# Sequence changes in a minibinder for a bacterial pyrophosphokinase

The target is bacterial 2-amino-4-hydroxy-6-hydroxymethyldihydropteridine pyrophosphokinase.

Target sequence: MARCFIGLGSNLGDKLLNIKRALELLSKEDHVSLKGVSPLYCTSPVGPQDQDWFINCVCSIETSLEPLKLLKAILSVEEKMGRVRERPWGPRIIDLDVLFYDELVYSSPELSIPHPEAHKRAFVLIPLMDLVPDLFHPVLKRSVKELFNEMELGVQKIIYLGSLC

Starting binder sequence: MKKKDWREKYLKYVMNNFPNMSDEEKMEFIKLYLKQAISFQEDYKPKKVKKLRELLEKVEKKELTSEELVELLEEILEIVHNEDYEEEEQ

Folding the sequences together gives this model.
Amino acid sequence: MARCFIGLGSNLGDKLLNIKRALELLSKEDHVSLKGVSPLYCTSPVGPQDQDWFINCVCSIETSLEPLKLLKAILSVEEKMGRVRERPWGPRIIDLDVLFYDELVYSSPELSIPHPEAHKRAFVLIPLMDLVPDLFHPVLKRSVKELFNEMELGVQKIIYLGSLC
Amino acid sequence: MKKKDWREKYLKYVMNNFPNMSDEEKMEFIKLYLKQAISFQEDYKPKKVKKLRELLEKVEKKELTSEELVELLEEILEIVHNEDYEEEEQ
């Protein structure tokens, strides 16, 4: 069983409902056990300011799936929630990202673990501080707490909303 | 534990950027935060939402100084992070 951390984000529709539904679907995936969910955060768009804000969180799971099969399970959740097939660039109601898979370092055209941007994103590190501040980044050789403390503060605003339970 | 944890982590990130914003940006951020927090909580935390709505009315009716906006953000953060708010207002 591997311990994994999954980033969740939504910036379209009923964002809170989208996060709840994605967590429910993920918990129903074979060989996946949902173990924890961080508080939710509302986060400002990076870049163009005419985008809507996101709701972001991180969850922890345990899984017997190998990395590429885990990716397939996650993509299946996104597909079940996505309905806009007529527009290739249409809005996405949910994004799921594999952030960590134990201390594995893995790289393929489809998947990089740890997520190559995880240490640069406040909307990833802040929820990870809630769940596992001592989580070790196997490439950077730093804990999540150390990465957060060393992070350069950007212009993104990140607002605590609360916990789902 | 909860107040200490969110103050160390969250205030480091949010409050380090907030004082350097223009007064207009601070006001817009405060209004947005209040609206988002109210929307997130309104079906679950009626006492918290009532307080947040009172703060939103205050901000919408009165121009606040930069220092007053920083103090207000701290108050909002304490309210939003207080998971026992509904019980304390019994």

All structures and effects on binding described here are inferred by computation, not observed in experiments.

## Lys9Arg/Lys12Glu/Tyr13Glu/Tyr33Arg

In the binder's first helix, Lys9 rests on target Phe148, Lys12 has no lasting contact, and Tyr13 lies against target Ala122, Leu153 and Ile158. Tyr33, in the second helix, meets target Ile159. This mutant's predicted affinity probably sinks below that of the parent sequence, here the starting design. It cannot be placed reliably on the target. Charges may suit the tyrosines' hydrophobic partners poorly, but no single change can be blamed.

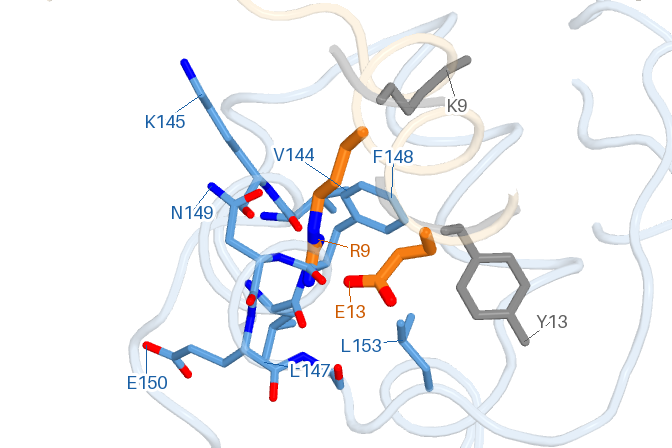
Lys9Arg and Tyr13Glu near target Phe148 and Leu153, with the mutant laid onto the parent's pose (old side chains gray, new ones orange, target residues blue). Throughout, dashed lines are the polar contacts of just the one model drawn; only those that persist from model to model count as bonds in the text.

## Lys9Tyr/Lys12Thr/Tyr13Met/Phe29Gln

The same three first-helix positions change along with Phe29, which lies in the second helix against target Lys157 and Ile159. Assuming the binder acquires these changes, the complex is expected to be less stable. Its binding arrangement is uncertain, though losing the rings at positions 13 and 29 is a plausible cost.

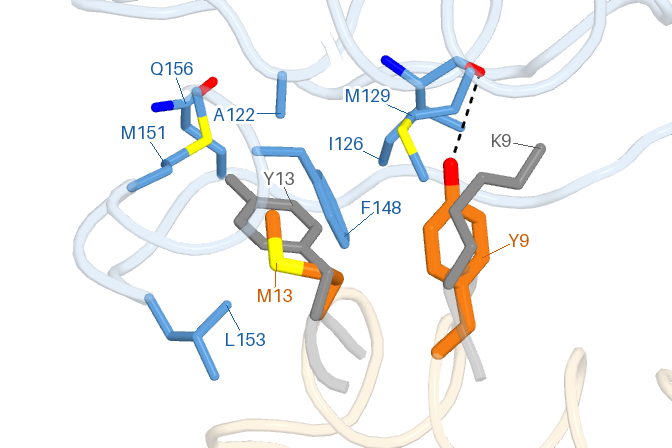
Tyr13Met and Lys9Tyr near target Ala122, Phe148 and Leu153.

## Tyr10Gln/Lys12Met/Tyr13Gln/Ala37Ile

Binder Tyr10, in the first helix, contacts target Tyr41, Ile158 and Tyr160 and hydrogen-bonds to the backbone of the latter two. It changes together with Lys12, Tyr13 and second-helix Ala37, which grazes target Leu161. The modeled complex suggests that this combination loosens binding. Again no dependable placement emerges, perhaps because glutamines cannot cover the nonpolar surface as the tyrosines do.

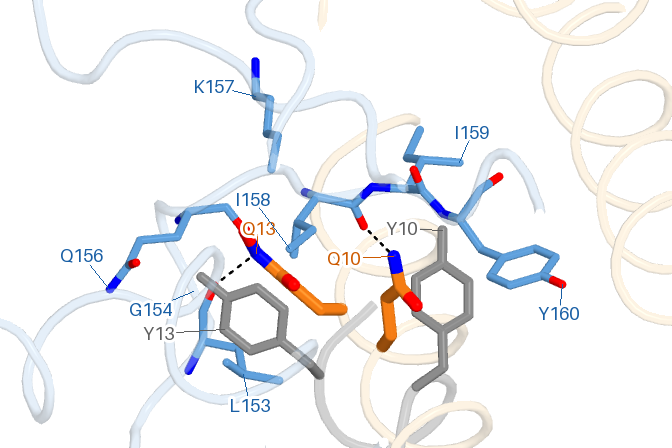
Tyr10Gln and Tyr13Gln near target Leu153, Ile158 and Tyr160.

## Asn17Gln

Binder Asn17, late in the first helix, hydrogen-bonds to the backbone of Gly154 in a target loop. The Asn17Gln mutant's predicted affinity probably stays level with that of the parent sequence, which is retained. The longer amide only brushes target Leu153, Gly154 and Val155, so the original bond appears dispensable in this setting.

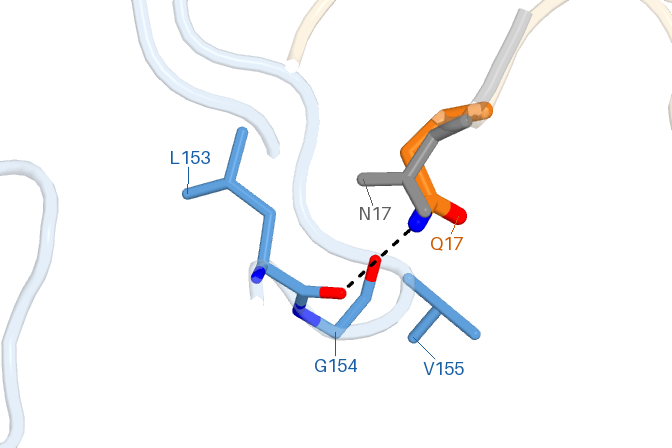
Asn17Gln beside target Leu153, Gly154 and Val155.

## Lys3Pro/Lys9Leu/Asn17Gln/Tyr33Trp

Binder Lys3 has no regular partner, while Lys9, Asn17 and Tyr33 meet target Phe148, Gly154 and Ile159, respectively. With these changes, the complex is predicted to be far more stable, and the mutant becomes the parent sequence.

Pro3 remains free of the target, but Leu9 reaches target Met129 and Lys145 as well as Phe148. Gln17 bonds to the backbone of target Gly154 and Gln156. Trp33 keeps the contact with target Ile159 and adds a hydrogen bond to the backbone of Tyr160. Binder Trp6 and Leu77 also settle against target Tyr160, while Tyr13 leaves target Leu153. Broader hydrophobic contact and new backbone bonds could both contribute, and the credit cannot be assigned to one change.

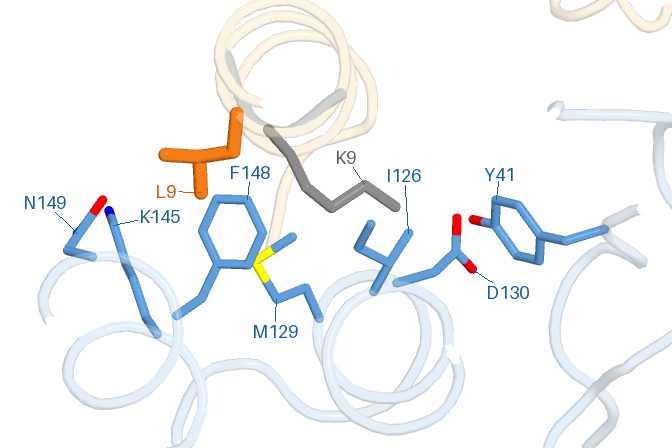
Lys9Leu among target Met129, Lys145 and Phe148.

## Leu32Phe

Leu32, in the binder's second helix, lies against target Trp53 and Ile159. Modeling suggests that Leu32Phe loosens binding relative to the parent sequence. The ring keeps both partners and adds target Cys42. Amid other shifts, binder Leu9 loses target Met129 and Leu77 loses target Tyr160, so the added bulk may disturb the fit elsewhere.

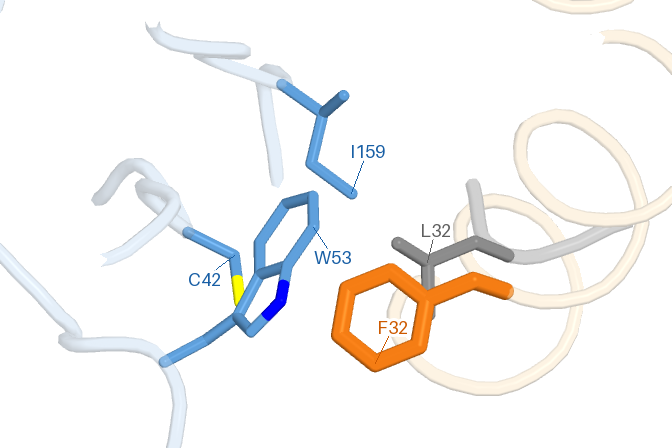
Leu32Phe beside target Cys42, Trp53 and Ile159.

## Gln17Ser

Binder Gln17 hydrogen-bonds to the backbone of target Gly154 and Gln156. The Gln17Ser mutant's computed affinity probably falls below the parent's. Serine touches Gly154 but makes neither bond, presumably because it is too short. Although binder Tyr13 regains target Leu153, the amide seems more useful in this parent.

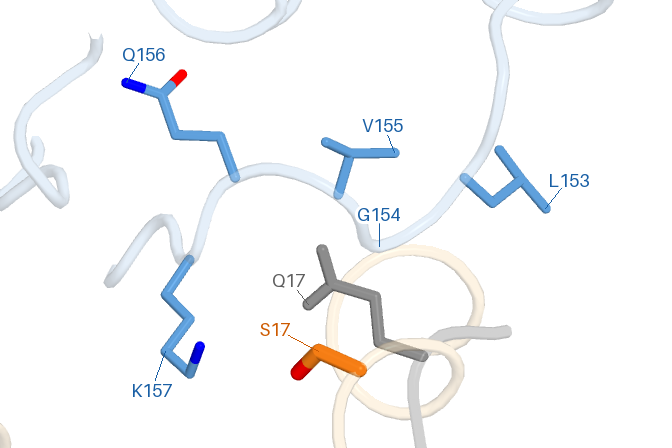
Gln17Ser along the target loop from Leu153 to Lys157.

## Tyr10Gln/Val14Gly/Phe40Val/Val80Ala

Binder Tyr10 now lies against target Ile126, Ile158 and Tyr160, and Val14 skims Ile158. Phe40, in the second helix, covers target Leu16, Leu40, Leu161, Gly162 and Leu164, while fourth-helix Val80 meets target Tyr160. Should the binder acquire these changes, the complex is expected to be much less stable.

Gln10 retains only a bond to the backbone of target Ile158. Val40 no longer reaches target Gly162 or Leu164, and Gly14 and Ala80 make only glancing contact. Every replacement is smaller, which likely thins the packing at several sites, and glycine may also weaken the first helix.

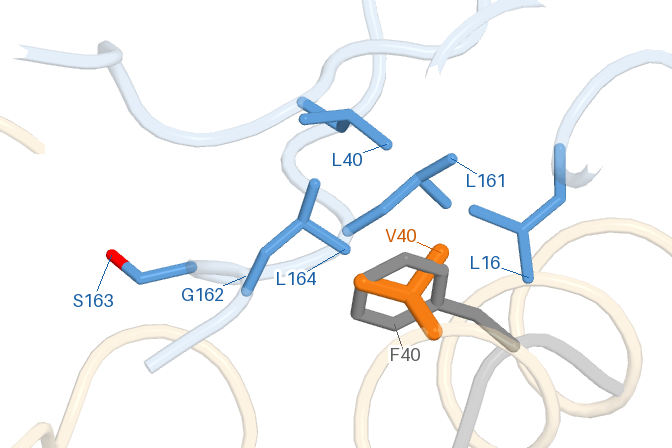
Phe40Val near target Leu16, Leu40, Leu161 and Leu164.

## Tyr10Met/Asn20Met/Phe40Ile/Tyr44Leu

Binder Tyr10 and Phe40 change alongside Asn20, which has no persistent contact, and Tyr44, a loop residue hydrogen-bonded to target Lys20. The model indicates that this set greatly loosens binding.

Met10 keeps only target Ile126, Ile40 loses target Gly162 and Leu164, and Met20 finds no partner. Leu44 trades the hydrogen bond for contact with target Leu164 and Cys165. All the replacements are hydrophobic, suggesting that nonpolar character alone does not make up for the shape and reach of the rings.

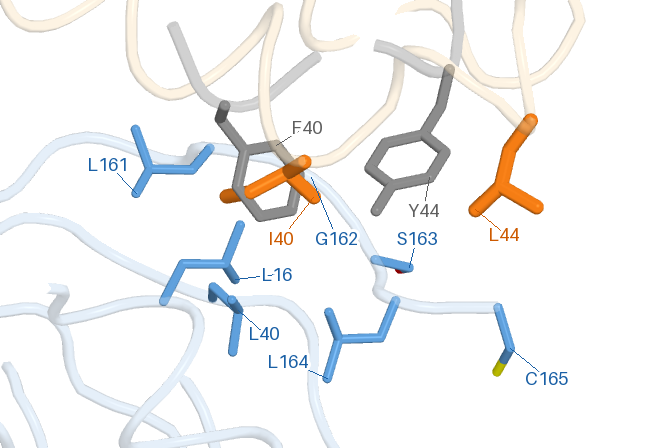
Phe40Ile and Tyr44Leu near target Leu16, Leu161, Leu164 and Cys165.

## Phe29Leu

Binder Phe29 spans Lys157 and Ile159 of the target. The Phe29Leu mutant's predicted affinity probably drops far below that of the parent sequence. Leucine keeps Lys157 but loses Ile159, and binder Leu77 slips off target Tyr160. The broad ring seems necessary to bridge the two target side chains.

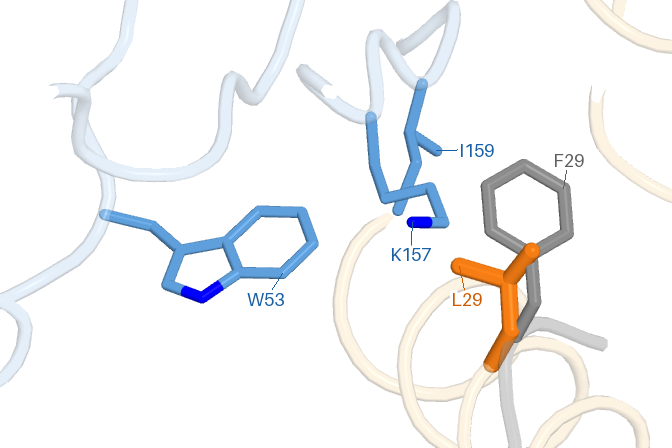
Phe29Leu near target Trp53, Lys157 and Ile159.

## Tyr10Arg

Binder Tyr10 combines packing on target Ile126, Ile158 and Tyr160 with hydrogen bonds to the target backbone. With arginine in its place, the complex is predicted to be far less stable. The mutant has no trustworthy placement, so its contacts are unknown. Burying a charge among these largely nonpolar side chains is probably costly.

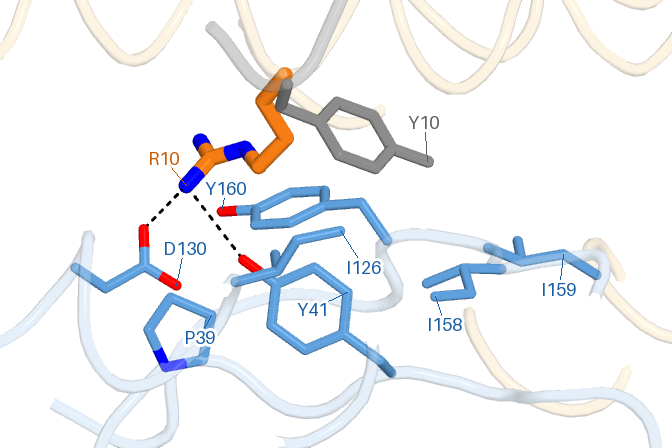
Tyr10Arg near target Ile126, Asp130, Ile158 and Tyr160.

## Leu9Phe

Binder Leu9 sits against target Met129, Lys145 and Phe148. The modeled complex suggests that Leu9Phe leaves binding about unchanged, and the parent sequence is kept. Phenylalanine meets the same partners, and binder Tyr13 picks up target Leu153. This site apparently accepts either hydrophobic shape.

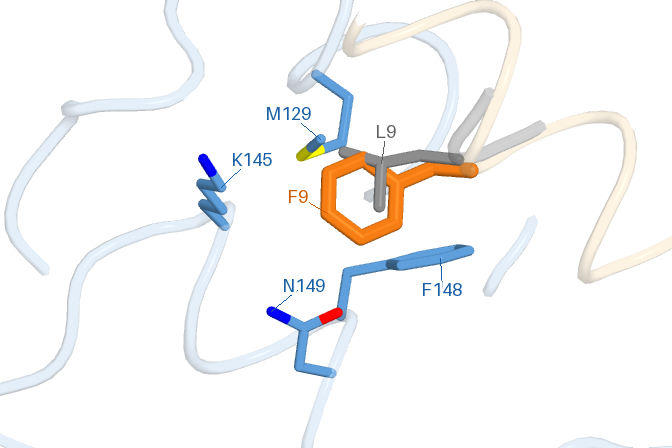
Leu9Phe beside target Met129, Lys145 and Phe148.

## Met1Phe/Leu9Phe/Tyr10Gln/Tyr13Asp

Binder Met1, which grazes target Pro133, changes with Leu9, Tyr10 and Tyr13. The last now contacts target Ala122, Ile126, Phe148, Met151 and Ile158 and bonds to the backbone of Gln156. This mutant's predicted affinity probably lies well below the parent's. No convincing arrangement is found. Since Leu9Phe is tolerated alone, the polar replacements for the tyrosines are likelier causes.

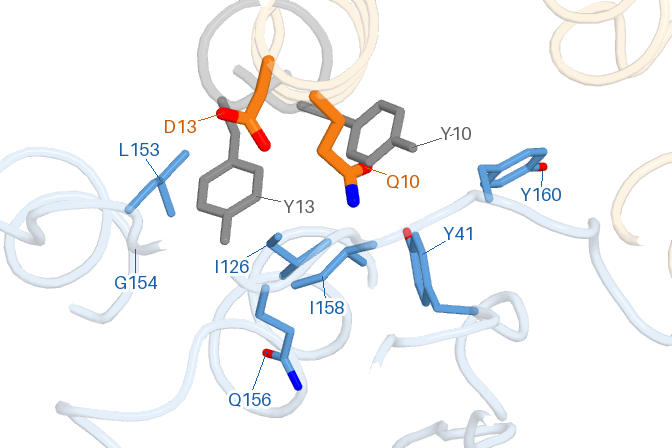
Tyr10Gln and Tyr13Asp near target Ile126, Gln156, Ile158 and Tyr160.

## Tyr10Asn

Here the only change is to binder Tyr10, the ring lying against target Ile126, Ile158 and Tyr160. Assuming it becomes asparagine, the complex is expected to be much less stable. The mutant's position on the target is unresolved. Asparagine is uncharged, so the likely problem is a side chain too short and polar to fill the site.

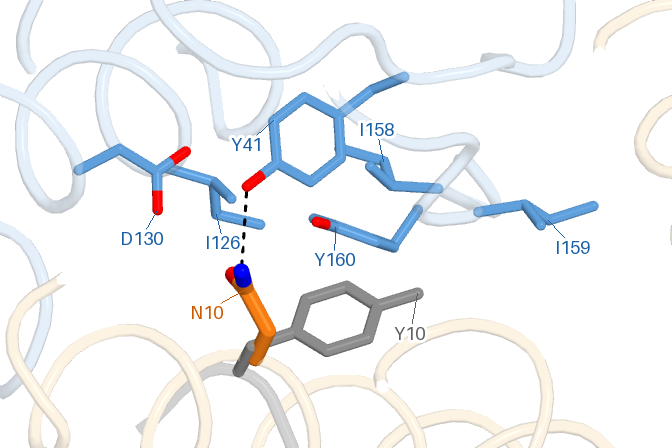
Tyr10Asn near target Tyr41, Ile126, Ile158 and Tyr160.

## Tyr10Gln

Previously tested only in combinations, this change alone replaces the binder tyrosine that bonds to the backbone of target Ile158 and Tyr160. Modeling suggests that it sharply loosens binding. Gln10 touches target Tyr160 but loses Ile126, Ile158 and the backbone bonds. This change could therefore explain much of the decline in the earlier mutants that carry it, leaving the cost of their other changes uncertain.

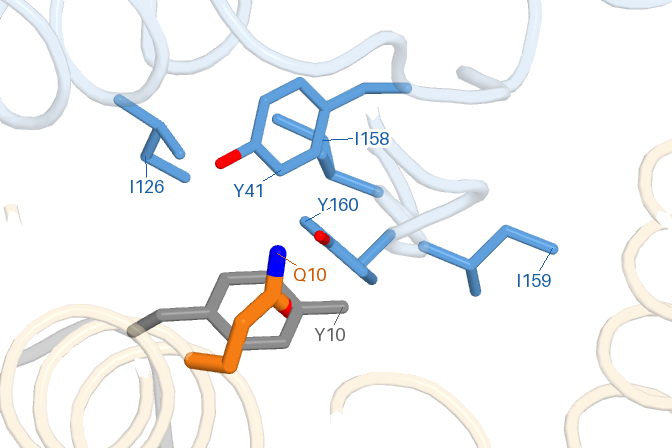
Tyr10Gln near target Ile126, Ile158 and Tyr160.

## Leu32Lys

Binder Leu32 contacts target Trp53 and Ile159. The Leu32Lys mutant's predicted affinity probably rises above that of the parent sequence, and the change is carried forward. Lysine has the same partners, so the contacts do not explain the gain. Its flexible chain may preserve the packing without phenylalanine's bulk, while its charge could face solvent or the tryptophan ring.

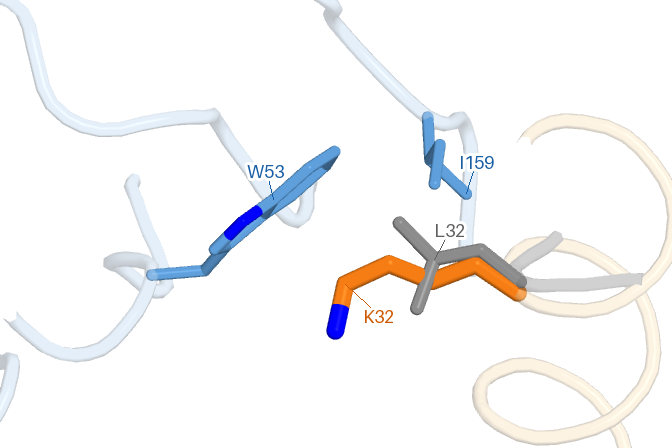
Leu32Lys beside target Trp53 and Ile159.

## Gln36Ile

Gln36, in the binder's second helix, rests on target Cys42. If the binder acquires Gln36Ile, the complex is predicted to be far less stable. Isoleucine keeps Cys42 and adds target Leu161, and binder Tyr13 gains target Leu153, so lost contact is not the explanation. A stiff, β-branched side chain may fit less well than glutamine.

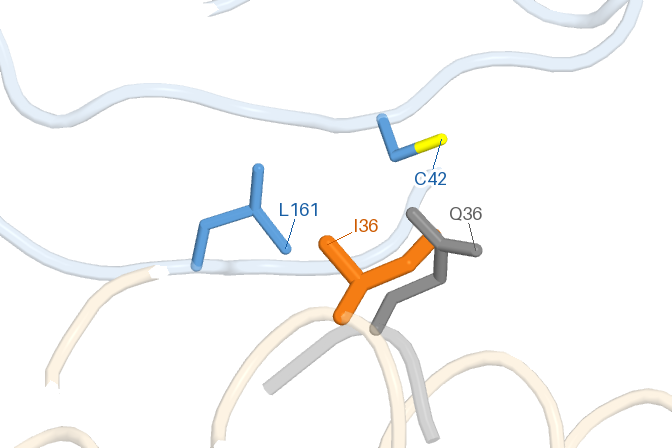
Gln36Ile beside target Cys42 and Leu161.

## Tyr10Phe

This change removes the hydroxyl from binder Tyr10, which packs against target Ile126, Ile158 and Tyr160 and bonds to the backbone of the latter two. The modeled complex suggests that Tyr10Phe tightens binding, and the change is kept.

Phe10 retains those packing partners and adds target Tyr41. Its backbone bonds are gone, as is one from binder Trp6 to target Ile126. Given the other replacements at this position, the ring appears to be what matters. The hydroxyl's bonds may not repay the cost of removing it from water.

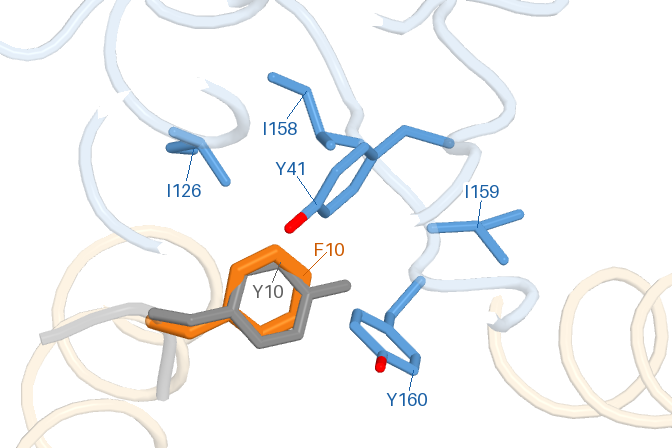
Tyr10Phe among target Tyr41, Ile126, Ile158 and Tyr160.

## The resulting design and what the target favors

The best design carries Lys3Pro/Lys9Leu/Tyr10Phe/Asn17Gln/Leu32Lys/Tyr33Trp. It is predicted to bind far better than the starting design, with a confidently modeled interface.

Final binder sequence: MKPKDWRELFLKYVMNQFPNMSDEEKMEFIKKWLKQAISFQEDYKPKKVKKLRELLEKVEKKELTSEELVELLEEILEIVHNEDYEEEEQ

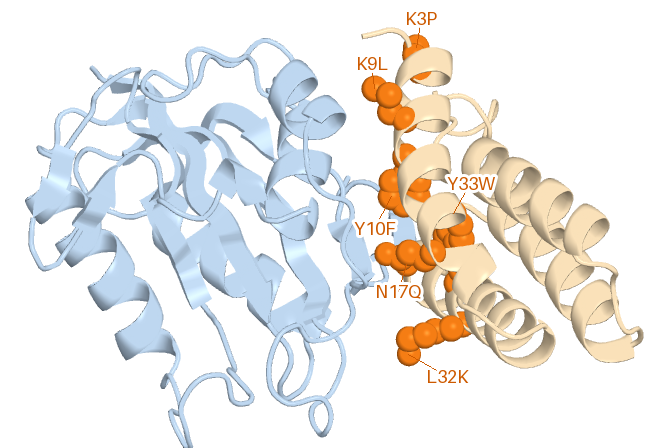
The whole final complex, with the target pale blue, the binder pale orange and side chains that differ from the start shown as orange spheres.

The predictions favor aromatic packing on and around the target strand from Ile158 to Gly162. The clearest preferences are for phenylalanine at binder position 10, against target Tyr41, Ile126, Ile158 and Tyr160, and at position 29, across target Lys157 and Ile159. Binder Tyr13 covers the patch around target Ala122 and Phe148, Trp33 meets target Ile159 and the Tyr160 backbone, and Phe40 covers the leucines around target Gly162. These rings seem worth keeping, although none was changed alone. Binder Trp6, Leu77, Val80 and His81 surround target Tyr160.

Around this core, the models accept leucine or phenylalanine at binder position 9, facing target Met129 and Phe148. They prefer glutamine to serine at 17, where it reaches the target's loop backbone, and lysine to leucine or phenylalanine at 32, beside target Trp53.

They disfavor arginine or an amide in place of the ring at 10, leucine at 29 and isoleucine in place of Gln36. Added hydrophobic contact does not by itself improve predicted binding, as positions 32 and 36 show, so each side chain should match the size and shape of its site.